The starting design is a nanobody that lies across a helix and the neighboring strands of its target, a BolA/IbaG family iron-sulfur metabolism protein. All structures and binding effects here are predictions and may be mistaken.

The target sequence: MKVTPDNVKGYIQQGLECEYIEVDGDGRHFDAVIVSKAFEGKGLLQQQRLVFQVLGDRMEIIHALSMQTFTPEQWAKRA

The starting nanobody: QVQLVESGGGLVQAGGSLRLSCAASGFTDSIQAMGWYRQAPGKEREFVAAILTFGGSTYYADSVKGRFTISRDNAKNTVYLQMNSLKPEDTAVYYCAVYVLDKRSGLLSTSYWGQGTQVTVSS

Residues are numbered sequentially along each chain, not by an antibody scheme. The nanobody's CDR1, CDR2 and framework gather around the target's helical stretch from P72 to R78 and the A79 just beyond it, with Q32 and F54 also reaching the target's Y20. CDR3 touches both the helix and the strands. Each step makes one substitution in the parent sequence, meaning the best nanobody so far.

What does L52M do in CDR2? It is strongly disfavored by the calculation. Leucine packs against the target's P72, W75 and A76, whereas the methionine variant has no reliable pose. Both are hydrophobic, so leucine's compact, branched shape may be what suits this surface.

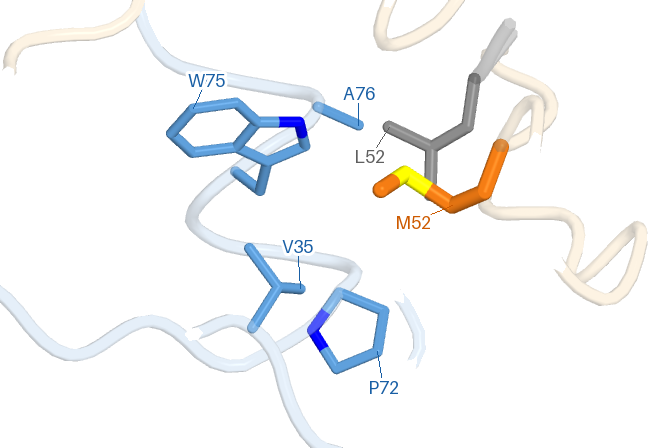
L52M beside the target's V35, P72, W75 and A76, with the old side chain gray, the new one orange and target residues blue. Here and below, any dashes link polar atoms that lie close in one sampled model; a bond that most other predictions lack is treated as absent in the text.

How does S111Y fare in CDR3? The calculation strongly disfavors it. Serine rests against the target's A79, and with tyrosine the complex can no longer be modelled with confidence. There may be too little room for a ring.

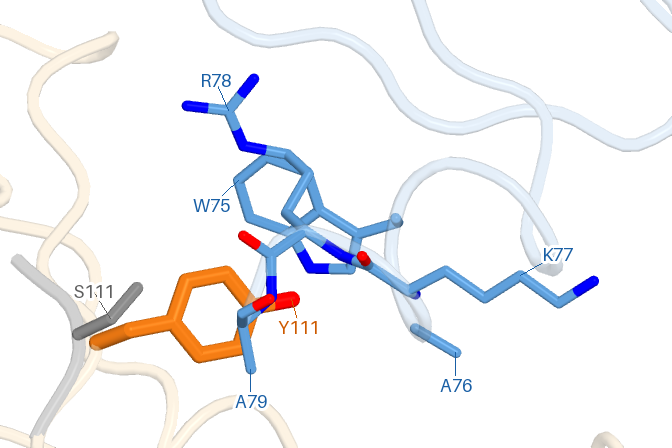
S111Y overlaid on the parent's pose, with target residues W75 through A79.

What about Y99W, also in CDR3? This is heavily disfavored. Tyrosine lies against the target's W75 and R78 and hydrogen-bonds to the arginine. Tryptophan gives no dependable binding mode, perhaps because its larger ring system fits poorly between them.

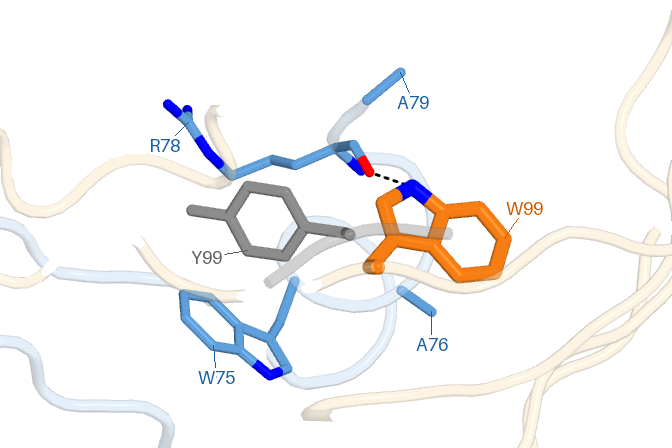
Y99W with the target's W75, A76, R78 and A79.

What happens with Y99E? The calculation comes down firmly against it. Glutamate could in principle pair with the target's R78, but no convincing pose emerges. A charged group is probably a poor replacement for the nonpolar surface that meets the target's W75.

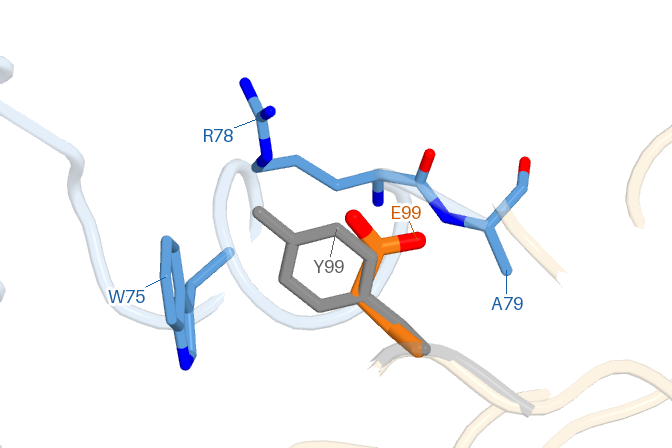
Y99E placed on the parent's pose, near the target's W75, R78 and A79.

And Y99G? It too is strongly disfavored, leaving the nanobody's position uncertain. Glycine has no side chain to set against the target's W75 and R78, and it may also loosen the base of CDR3.

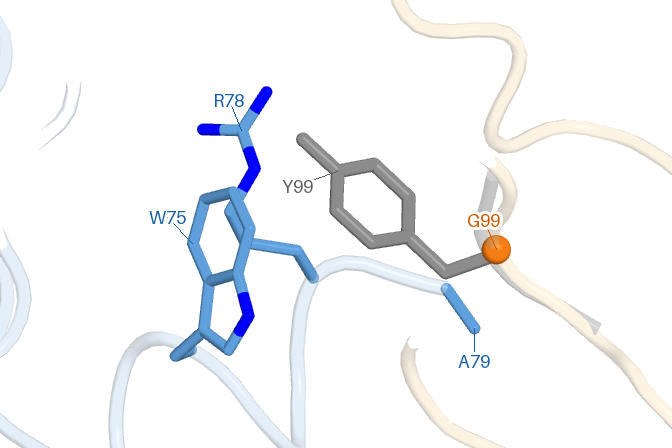
Y99G overlaid on the parent's pose, with the target's W75, R78 and A79.

What comes of L107T, further along CDR3? The substitution is disfavored by a wide margin. Leucine spans the target's strands, touching E22, D24, D31, A32 and V33. Threonine yields no trustworthy pose, and is likely too short and polar to cover that patch.

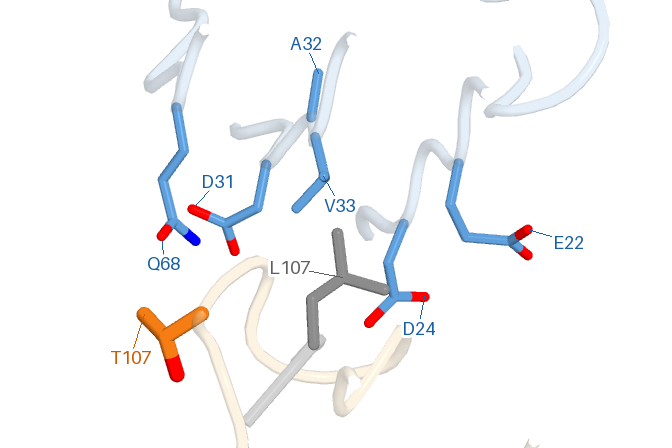
L107T on the parent's pose, with the target's E22, D24, D31, A32 and V33.

Back in CDR2, what does L52N do? The calculation strongly disfavors it and cannot place the nanobody reliably. Asparagine is close to leucine in size, but its amide would face the largely nonpolar P72, W75 and A76 of the target. Together with methionine, this suggests that both shape and hydrophobicity matter here.

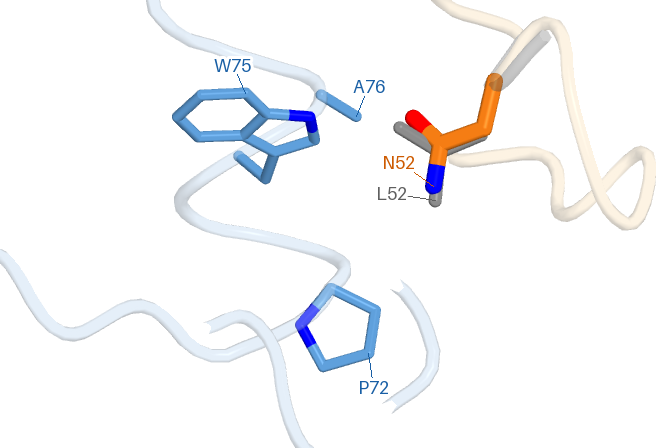
L52N overlaid on the parent's pose, with the target's P72, W75 and A76.

How does Y59F compare in the same loop? It is neither favored nor disfavored. Phenylalanine packs against the target's P72, E73 and A76 just as tyrosine does, so the hydroxyl appears dispensable. With nothing gained, the parent sequence keeps tyrosine.

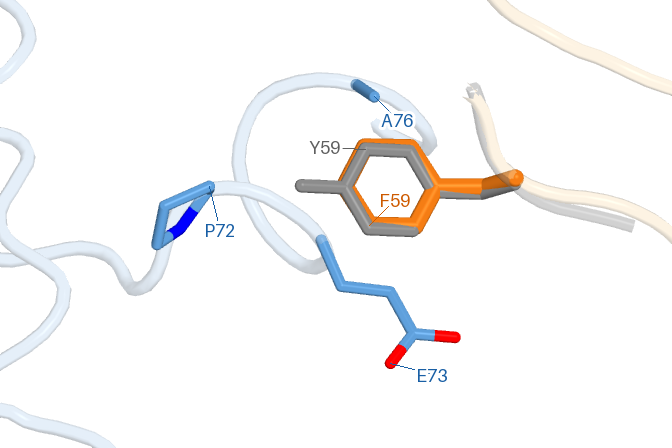
Y59F with the target's P72, E73 and A76.

What is the effect of L107N? It is sharply disfavored. An amide might seem suited to the target's acidic E22, D24 and D31, yet leucine's contacts give way to an uncertain pose. The target's A32 and V33, and the carbon portions of those acids, may call for a nonpolar partner.

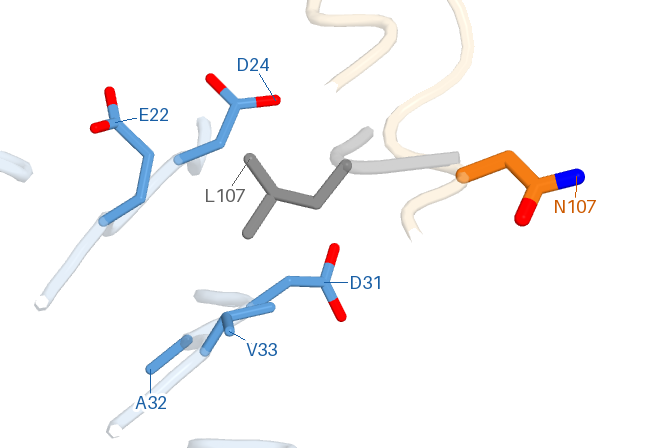
L107N placed on the parent's pose, with the target's E22, D24, D31, A32 and V33.

What about L107Q? The calculation again weighs heavily against the substitution, and finds no credible pose. Glutamine reaches further than asparagine, so length alone does not seem to replace leucine's hydrophobic packing on the strands.

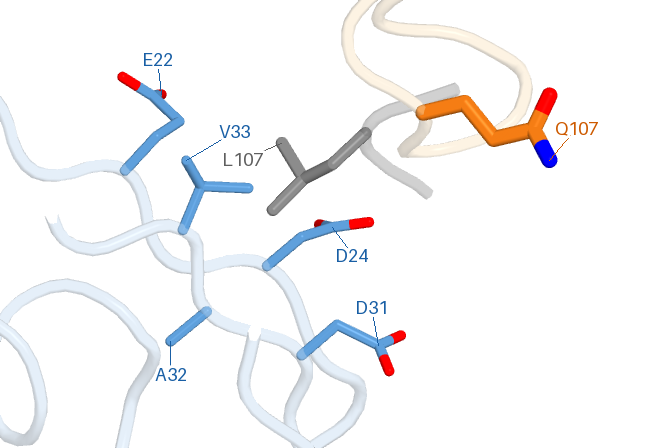
L107Q on the parent's pose, near the target's E22, D24, D31, A32 and V33.

How does A33L fare in CDR1? It is strongly disfavored. The nanobody's alanine meets the target's A76, methyl against methyl, while the leucine variant has no well-defined pose. The extra bulk plausibly prevents a close approach to the helix.

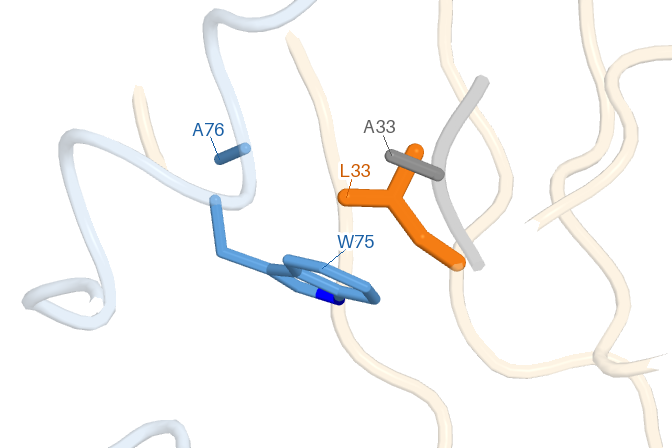
A33L beside the target's W75 and A76.

What does Y99F do? The calculation disfavors it by a large margin. Phenylalanine keeps the ring but lacks the hydroxyl to bond with the target's R78, and the pose becomes unreliable. One reading is that a ring here needs that bond to sit well, which says little about side chains of other shapes.

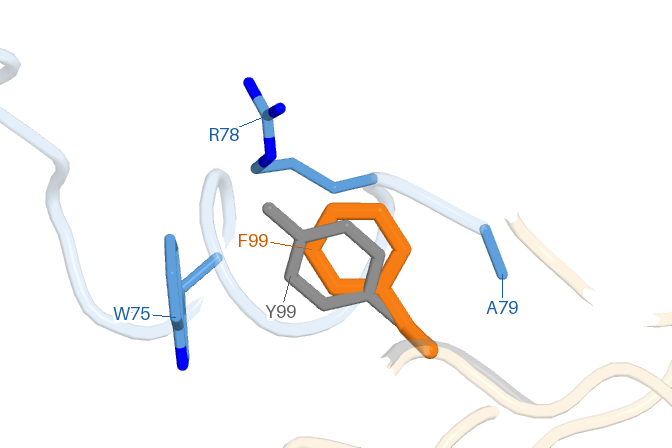
Y99F overlaid on the parent's pose, with the target's W75, R78 and A79.

What happens with S111R? It is heavily disfavored, with no dependable pose to replace serine's contact with the target's A79. Arginine would bring positive charge near the target's K77 and R78, but since tyrosine also fares badly, size is the simpler explanation.

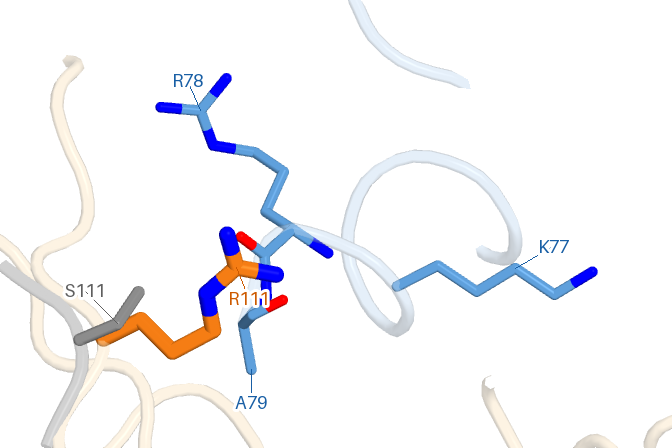
S111R placed on the parent's pose, with the target's K77, R78 and A79.

How does D102F fare in CDR3? It is strongly favored by the calculation and enters the parent sequence. Neither aspartate nor phenylalanine touches the target consistently, and the nanobody's K103 even loses its salt bridge to the target's E22, so the contacts do not explain the gain. Removing a negative charge near acidic strands could help, as could a change in the loop's preferred shape.

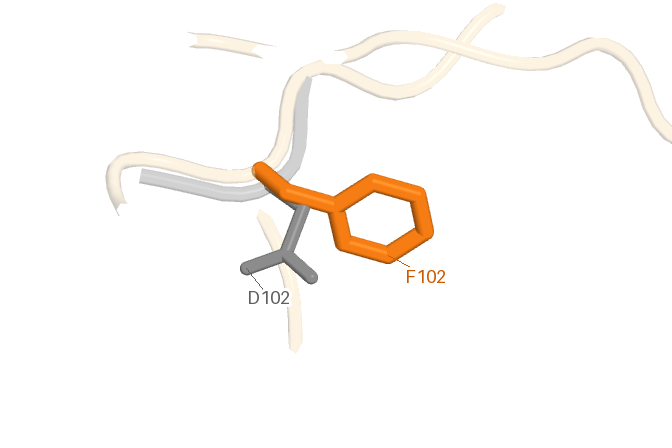
D102F, with no target residue close enough to be drawn.

With F102 in place, what does G55N do in CDR2? The calculation favors it, and it is carried forward too. Glycine makes no lasting contact, and asparagine only grazes the target's E19. Over in CDR3, S105 and G106 gain backbone hydrogen bonds to the target's D24, hinting that the benefit comes indirectly from how the nanobody settles.

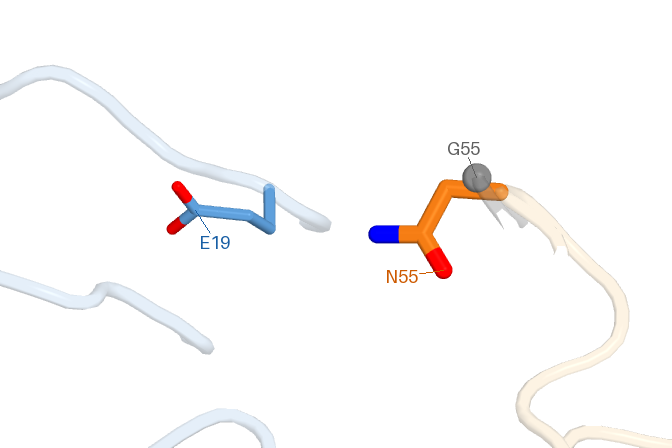
G55N near the target's E19.

What comes of L107W? The calculation is essentially indifferent, so leucine stays. Tryptophan covers much the same strand patch, giving up the target's V23 but adding backbone hydrogen bonds to its D31 and Q68. The nanobody's K103 shifts from packing on E22 to a salt bridge with D24, and its S109 bonds to R78, while S105 and G106 lose their bonds to D24. These trades may cancel out. Set beside the polar variants, the result suggests that a sizeable hydrophobic side chain is what this site needs.

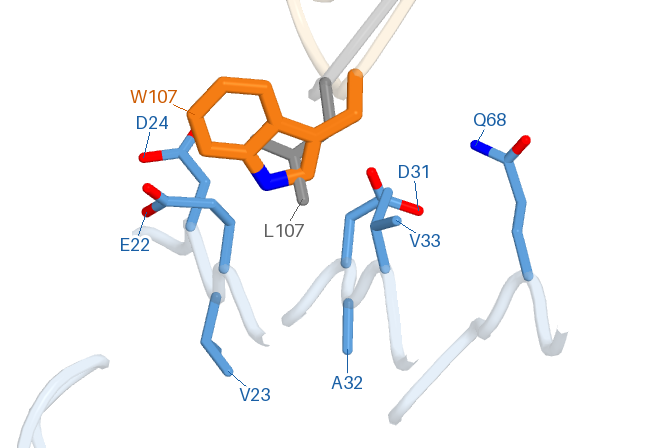
L107W with the target's E22, V23, D24, D31, A32, V33 and Q68.

And what does Y99L do? It is favored by the calculation and joins the parent sequence. Leucine still packs against the target's W75 and R78, without tyrosine's hydrogen bond. The nanobody's S109 now bonds to R78 and touches W75, and its L107 gains a backbone hydrogen bond to the target's Q68, although L101 leaves W75 and S105 loses its bond to D24.

Tyrosine's hydroxyl is therefore not essential. A compact hydrophobic side chain may let S109 move in where a ring would not, while offering packing that glycine and glutamate cannot. The other substitutions here were made before F102 and N55 arrived, so the background could also matter.

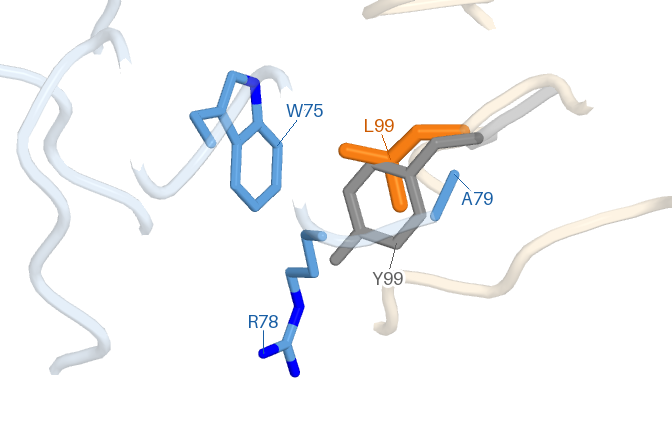
Y99L with the target's W75, R78 and A79.

How does Y59L fare in CDR2? The calculation strongly disfavors it, and tyrosine is retained. The ring lies across the target's P72, E73 and A76, whereas leucine leaves the pose unresolved. Since phenylalanine is tolerated, a flat aromatic face seems to be the useful feature.

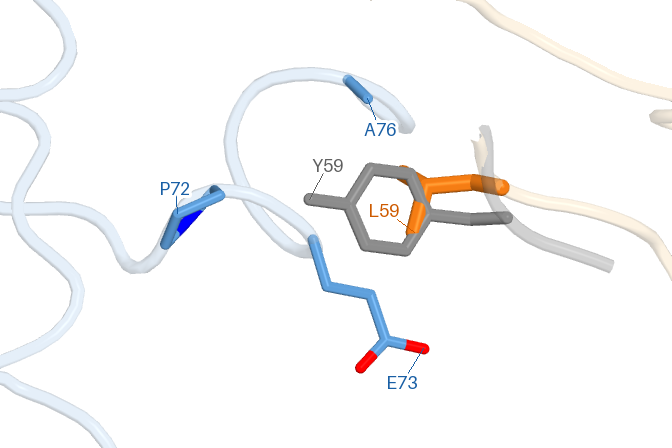
Y59L with the target's P72, E73 and A76.

The best design overall carries G55N, Y99L and D102F. It is strongly favored over the starting nanobody and has a confidently predicted interface, in which the salt bridge from its K103 to the target's E22 is present again.

The final nanobody: QVQLVESGGGLVQAGGSLRLSCAASGFTDSIQAMGWYRQAPGKEREFVAAILTFNGSTYYADSVKGRFTISRDNAKNTVYLQMNSLKPEDTAVYYCAVLVLFKRSGLLSTSYWGQGTQVTVSS

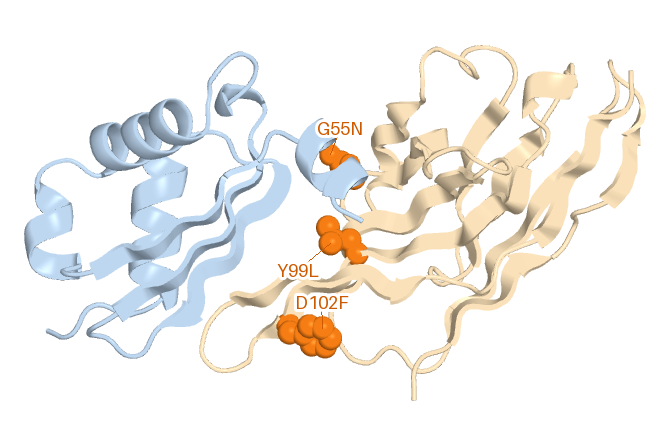
The final complex, with the target pale blue, the nanobody pale orange and the side chains that differ from the start as orange spheres.

What this target wants, as far as the predictions go, is close-fitting, mostly nonpolar coverage of its helix and adjacent strands. Against the helix, they favor leucine at nanobody position 52, an aromatic ring at 59, small residues at 33 and 111, and leucine at 99, with S109 supplying a hydrogen bond to the target's R78. On the strands, they favor leucine or tryptophan at 107, supported by backbone hydrogen bonds from CDR3. The nanobody's Q32 and F54 also meet the target's Y20 and W75, though neither was varied. At the margins, phenylalanine at 102 and asparagine at 55 are preferred, probably for indirect reasons.

The predictions argue against bulk at 33 and 111, methionine or asparagine at 52, leucine at 59, and small or amide-bearing polar residues at 107. At 99, they disfavor glycine, glutamate, phenylalanine and tryptophan, at least in the starting background.